# Reading a minibinder's interface with a xylanase

Target, an endo-1,4-beta-xylanase from Bacteroides: MATADVPQGPFRQEVKQPIWDEKSIDTSLFIDDDGTPYLYFVRFTDGNVIWVAEMNDDLTGIKQETLTECIKVGEPWELSQDKPARVAEGPSVLKKEDVYYLVYSANHFESKNYGVGYATSDSPMGPWKKYEGNPILQRADGLTGTGHGAPFRCKDGSWKYIFHAHWDSTKVQPRTSYIKDFAISDQRTVSIGGTLVRPQVLGSTSPEK

Starting binder, a 65-residue minibinder: LLDIDTKKYFIIRDSDGNILGIIPKKNVRSLVKMNDDDGSTTIVIDQDDNDDPLIFIGDKLKLTF

The two are predicted to dock like this:
Amino acid sequence: MATADVPQGPFRQEVKQPIWDEKSIDTSLFIDDDGTPYLYFVRFTDGNVIWVAEMNDDLTGIKQETLTECIKVGEPWELSQDKPARVAEGPSVLKKEDVYYLVYSANHFESKNYGVGYATSDSPMGPWKKYEGNPILQRADGLTGTGHGAPFRCKDGSWKYIFHAHWDSTKVQPRTSYIKDFAISDQRTVSIGGTLVRPQVLGSTSPEK
Amino acid sequence: LLDIDTKKYFIIRDSDGNILGIIPKKNVRSLVKMNDDDGSTTIVIDQDDNDDPLIFIGDKLKLTF
Repeated sequence: MATADVPQGPFRQEVKQPIWDEKSIDTSLFIDDDGTPYLYFVRFTDGNVIWVAEMNDDLTGIKQETLTECIKVGEPWELSQDKPARVAEGPSVLKKEDVYYLVYSANHFESKNYGVGYATSDSPMGPWKKYEGNPILQRADGLTGTGHGAPFRCKDGSWKYIFHAHWDSTKVQPRTSYIKDFAISDQRTVSIGGTLVRPQVLGSTSPEK
Repeated sequence: LLDIDTKKYFIIRDSDGNILGIIPKKNVRSLVKMNDDDGSTTIVIDQDDNDDPLIFIGDKLKLTF
């Protein structure tokens, strides 16, 4: 089979090819310390289920043979009594001191109990062990439906978690985005806490009342 | 006549196809795209060069690898 060096059609860059040709959501790229790129994403294999695959080095596709299941619903906090959808989604992976942390959201997206948990592994590919104290974010600061977010590192080295919540106690949509503090302790415990803030509009220098 | 090399860049577009960002892949440590059921999209990019994350929040945002 000819390599990518073959001078035909796709090299003219008129067509943008999907990196994953099956229906999916919530794409999350993690580049390990050795430079290996991993893609975490949600497939609809038993409700919403988190999967992982290794990517090629130029990040244009996945290595199909590496495709591996990570997280699906199974814990009581991940299930709604009155809403049957099975949802584990919103993956992000971090590494600290040779431990991988997969942060995810779960529960029916209309449930007030939609929340955030995490699992740990010695490998970016798993197997994953869910934290017994999950959820680590649920019904916080008077908000419901809290999750579907990502951790990020600020310039000063501190970590934050951006997420969304239901509009209010009676309406799911439109959701509003929020930020809280994020940390991984020396005891391998992930926390989401601290002061609730709203993302600032670009160009704004101060919050508005 | 924009011909952006997708082997080297991530491209962020709005729902109309306007380019919101062109990010060198070599600068990225992690990238997350979250898709909501109402079309709301959040993209978070952690970069080496800038120390600040890039965060895009919008309707039906598109990410090209």

The binder's third strand pairs with the target strand running from T27 to I31. Neighbouring binder residues reach target A150, F152, H164 and R175. Every structure and outcome here is computed, and none is measured.

## The paired strand

Problem: Is the L31N, K33L variant affinity-enhancing, affinity-reducing or neutral?

Solution: Strongly affinity-reducing, by prediction, so the starting binder remains the running best. Binder L31 and K33 pair with the backbone of target L29 and T27, but the variant has no reliable placement. Polar asparagine may be a poor substitute for leucine against target L29.

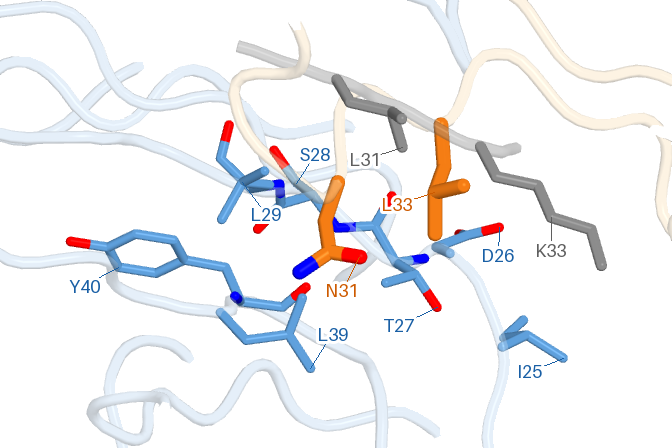
L31N and K33L near target T27 and L29, overlaid on the earlier pose, with old side chains gray, new ones orange and target residues blue. Here and below, any dashes link polar atoms that lie close in one sampled model; a bond that most other predictions lack is treated as absent in the text.

Problem: Where does R13E, R29I stand relative to the running best?

Solution: Far behind in predicted binding. Binder R29 pairs with target I31, while R13 makes no lasting contact. No dependable complex emerges, and the contacts do not reveal why.

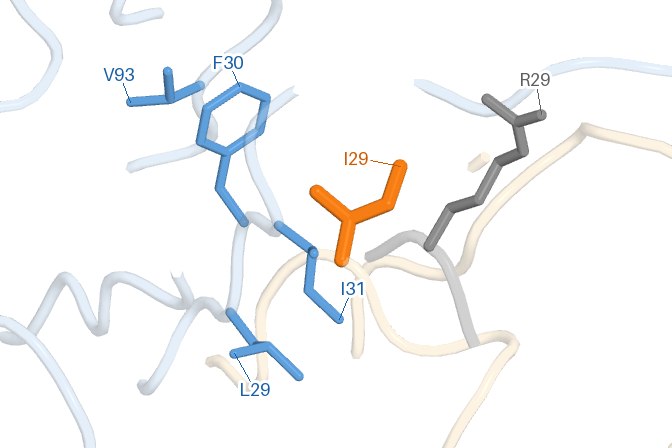
R29I overlaid on the earlier pose beside target F30 and I31.

Problem: How do V32T and K33M affect the bound state?

Solution: The modelled bound state is stabilised, and both changes carry forward. Binder T32 keeps valine's packing on target S28 and A150 and adds hydrogen bonds to target S28 and S92. M33 preserves the backbone pairing. Threonine's hydroxyl plausibly suits these serines, though neither change is tested alone.

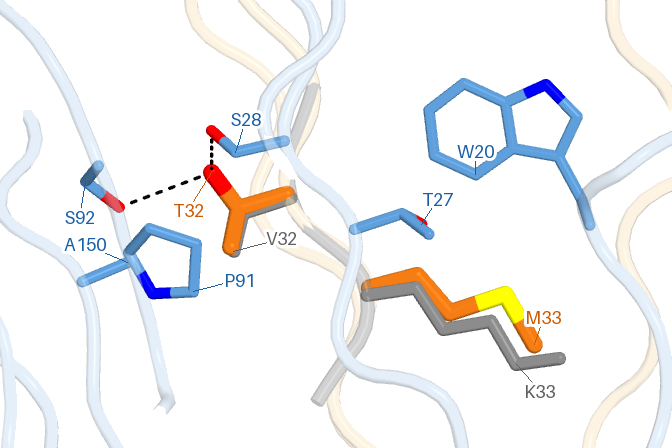
V32T and K33M with target T27, S28, S92 and A150.

## The aromatic patches and nearby loops

Problem: How would you classify the P53D, F65L variant?

Solution: Affinity-reducing in the prediction. Binder D53 gains a hydrogen bond to the backbone of target R153 but loses proline's packing on target C154. Binder L65 keeps target W20 but loses I19. Reduced packing may outweigh the new bond.

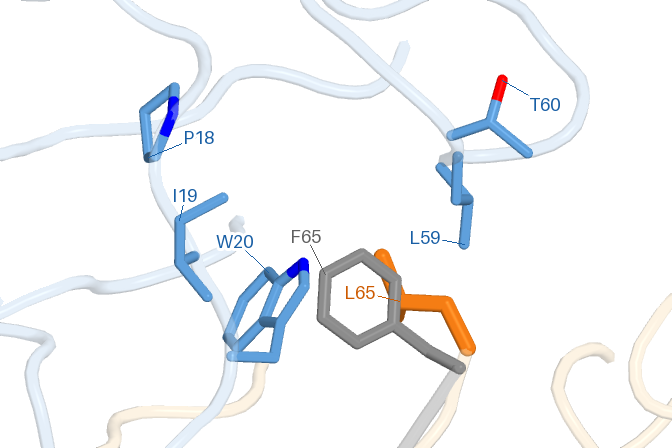
F65L near target I19 and W20.

Problem: Where does D46Y, I55Q place against the running best?

Solution: Its computed binding is far behind. Binder Y46 trades contact with target F152 for R153 and W159. Binder I55 packs on target F152 and I162, which Q55 only grazes. A polar amide probably suits this hydrophobic patch poorly.

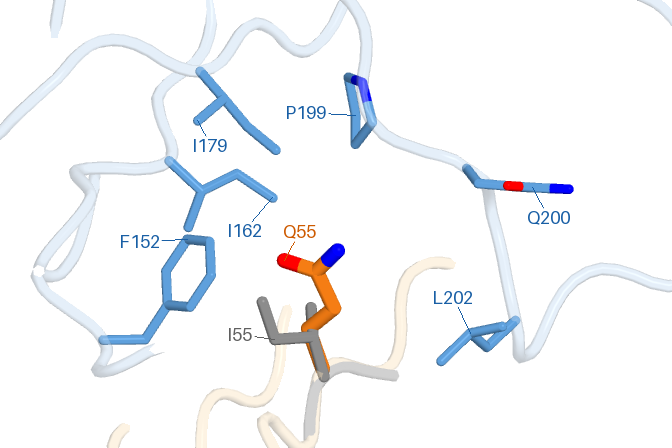
I55Q beside target F152 and I162.

Problem: What do D38E and L63D do to the bound state?

Solution: They are predicted to destabilise it. Binder E38 still touches target Q173 but loses aspartate's hydrogen bond to the target R175 backbone. Charged D63 gives up leucine's packing on target W20. The binder also shifts, and its D36 loses target H164.

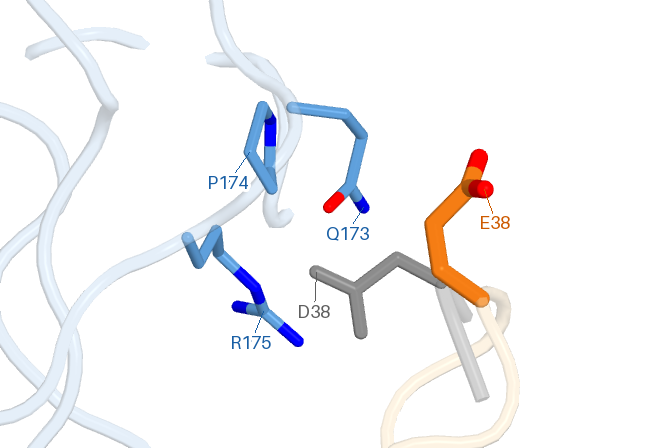
D38E near target Q173 and R175.

## Around target H148 and H164

Problem: Does the D36E, S40Y variant enhance affinity, reduce it or leave it alone?

Solution: It enhances predicted affinity and becomes the running best. The longer binder E36 keeps the salt bridge to target R175 and hydrogen bond to H164, and now also bonds to H148. Binder S40 only brushes target H164, whereas Y40 packs on target H164, R175 and T176 and hydrogen-bonds to S177. Both seem to benefit from extra reach, so credit stays with the pair.

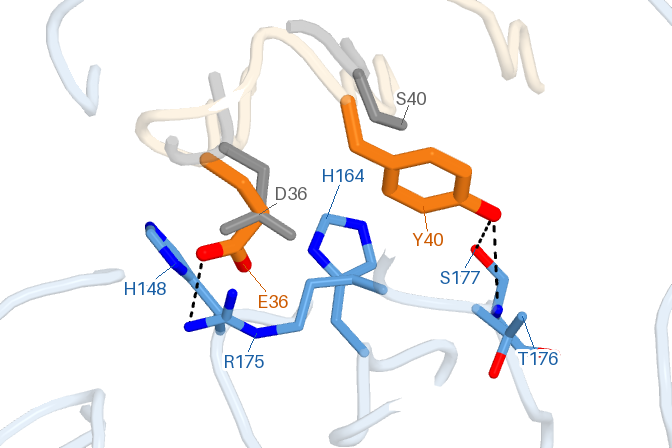
D36E and S40Y among target H148, H164, R175, T176 and S177.

Problem: Where does M34L, D46N stand against the running best?

Solution: About level in predicted binding, and it is not adopted. Binder L34 keeps target H148 and G149, exchanging A150 for D26. Binder N46 retains target F152 and the R153 backbone bond, adding one to P151. Binder Y40 loses some packing, so gains and losses may cancel.

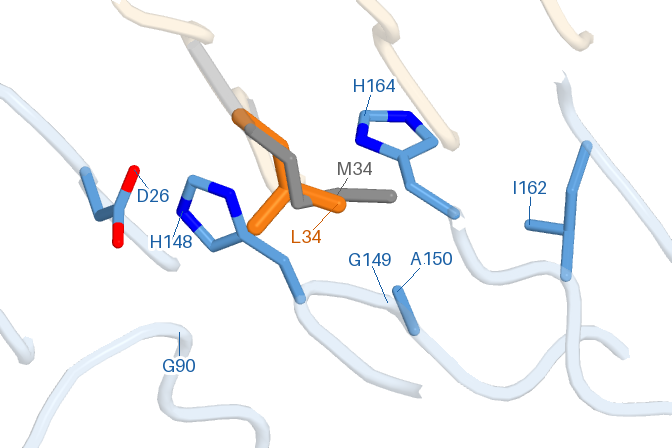
M34L near target D26, H148, G149 and A150.

## The rim of the interface

Problem: How would you characterise the effect of D52A and L63M on the bound state?

Solution: The computed bound state is destabilised. Binder A52 still packs on target K155 but lacks aspartate's hydrogen bond to its backbone, a possible cause. Binder M63, like leucine here, only skims target W20.

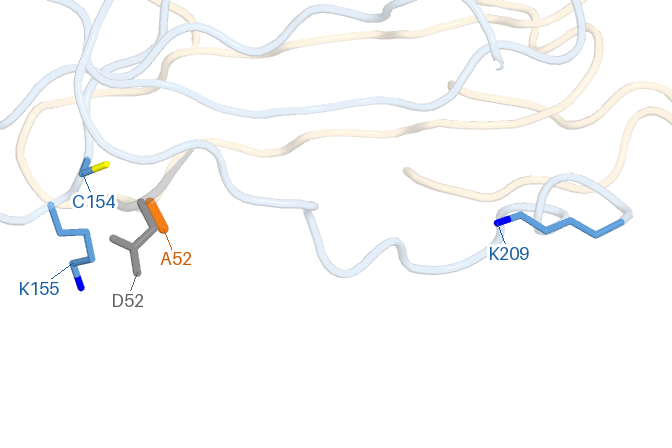
D52A beside target C154 and K155.

Problem: Which affinity class fits the M33H, F65N variant?

Solution: Affinity-reducing, as modelled. Binder H33 keeps the pairing with target T27. Binder N65 swaps packing on target W20 for a hydrogen bond to the target L59 backbone. Together with the F65L variant, this suggests that the aromatic ring is useful.

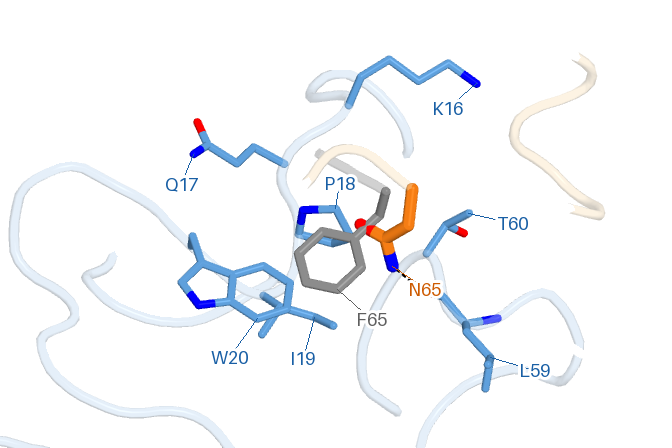
F65N near target W20 and L59.

## The third strand and its neighbours

Problem: Where does L31V, D38G fall relative to the running best?

Solution: Far behind in predicted binding, with no trustworthy pose. Shorter valine may fail to match binder L31's packing on target L29, and glycine removes the side chain that meets target Q173.

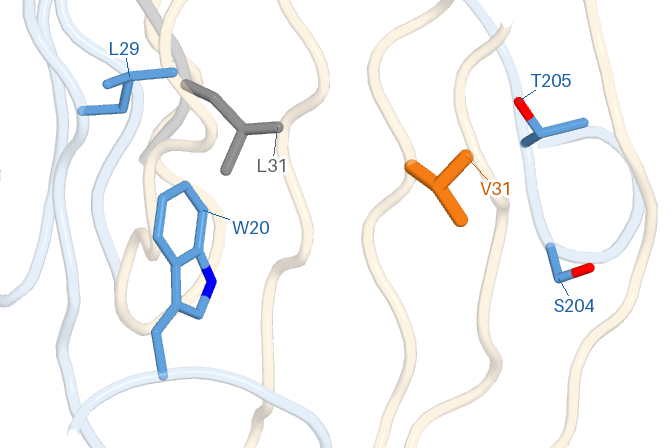
L31V overlaid on the earlier pose near target W20 and L29.

Problem: What is the impact of L31I and E36K on the bound state?

Solution: The model has it greatly destabilised. Binder I31 keeps its backbone pairing but packs on target W20 instead of L29. Binder K36 loses the hydrogen bonds to target H148 and H164 and the salt bridge to R175. Placing a positive charge beside that arginine is probably costly.

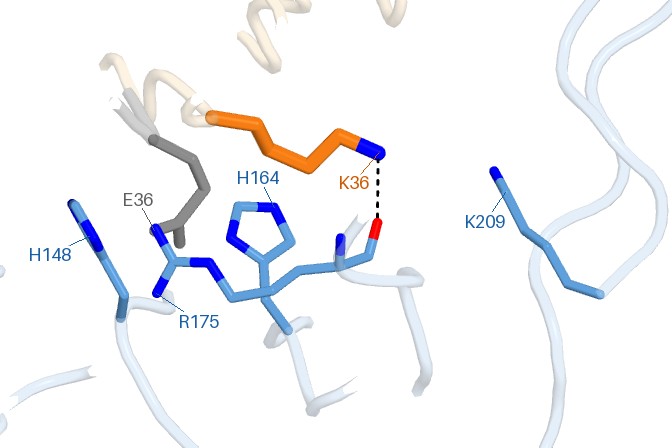
E36K facing target H148, H164 and R175.

Problem: How does the N50D, I57L variant classify for affinity?

Solution: Roughly neutral by prediction, so the running best stays. Binder N50 hardly reaches target K155, while D50 forms a backbone hydrogen bond with it. Binder L57 packs on target P199 as isoleucine does, suggesting that either hydrophobic shape fits.

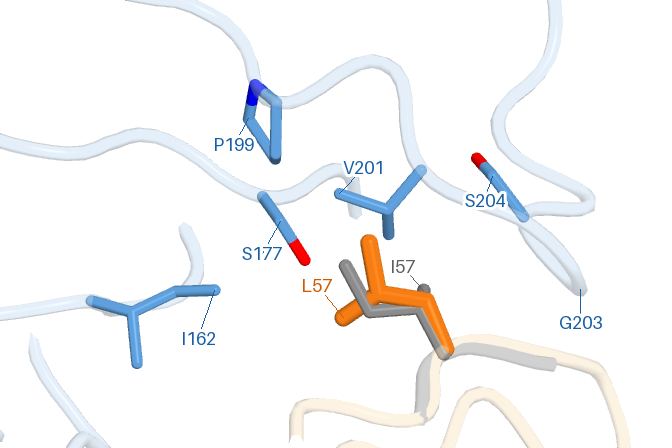
I57L near target P199 and V201.

Problem: Where does R29P, E36P stand against the running best?

Solution: Its predicted binding lags far behind, and its position is unresolved. Proline lacks a backbone NH, so it may disrupt binder residue 29's pairing with target I31. It also removes binder E36's carboxylate from target H148, H164 and R175.

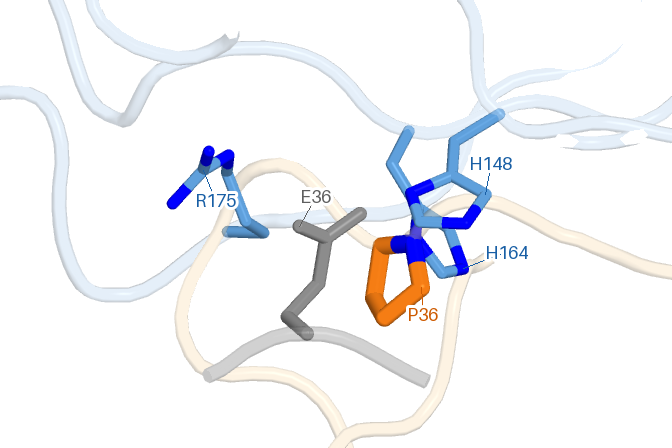
E36P overlaid on the earlier pose with target H148, H164 and R175.

Problem: How do V28Y and D46S influence the bound state?

Solution: They destabilise it heavily in the prediction, leaving no credible complex. Binder V28 lightly touches target L29 and I31, where tyrosine may be too bulky. Serine may be too short to replace binder D46 at target F152 and R153.

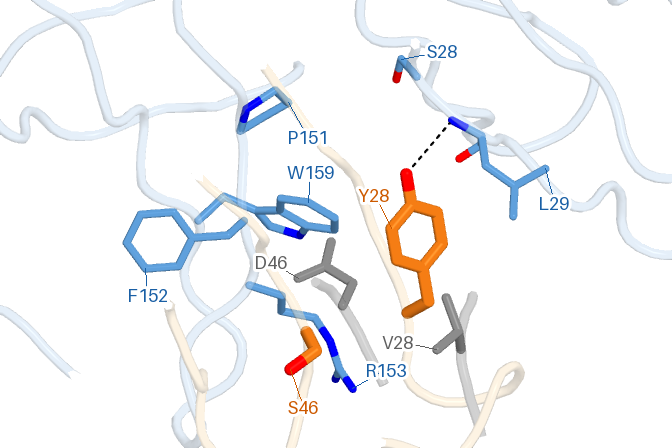
V28Y and D46S with target L29, F152 and R153.

Problem: Is the P53Q, L63F variant affinity-enhancing, affinity-reducing or neutral?

Solution: It is predicted to reduce affinity. Binder F63 packs more fully than leucine on target W20, but Q53 loses proline's contact with target R153. Binder V44 and D46 also lose target F152. As with P53D, removing proline may loosen this loop.

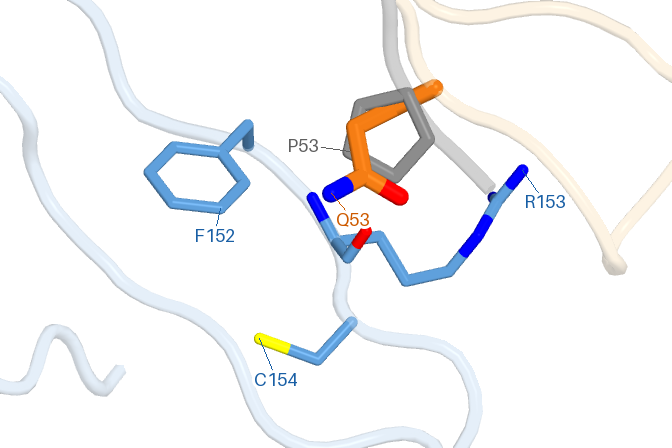
P53Q beside target F152, R153 and C154.

## What this target wants

The overall best carries V32T, K33M, D36E and S40Y, and is predicted to bind better than the starting design.

Final binder: LLDIDTKKYFIIRDSDGNILGIIPKKNVRSLTMMNEDDGYTTIVIDQDDNDDPLIFIGDKLKLTF

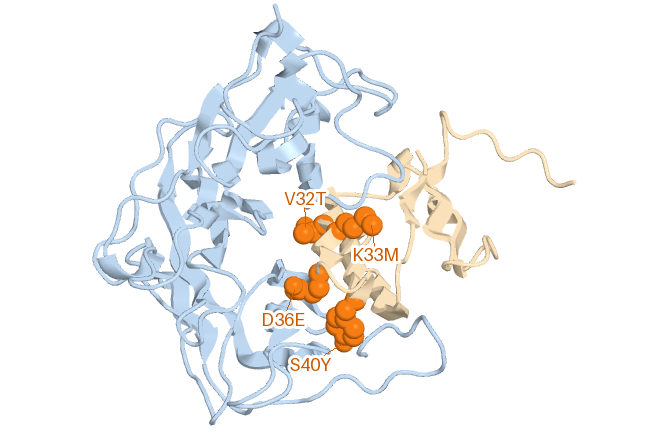
The whole final complex, with the target pale blue, the binder pale orange and side chains that differ from the start as orange spheres.

The predictions favor an intact strand pairing through binder positions 29, 31 and 33, with leucine at 31 against target L29 and threonine at 32 beside target S28. Around target H148, H164 and R175, they favor glutamate at binder 36 together with tyrosine at 40.

They also favor hydrophobic binder residues at 34, 44, 55 and 57, covering target A150, F152, I162 and P199. Binder 46 appears to accept aspartate or asparagine. At the rim, the favored binder keeps D38, D52, P53, L63 and F65.

The predictions argue against proline in the paired strand, positive charge at binder 36, and polar replacements at 31, 55 or 65. Because the changes come in pairs, each single-position preference remains an inference.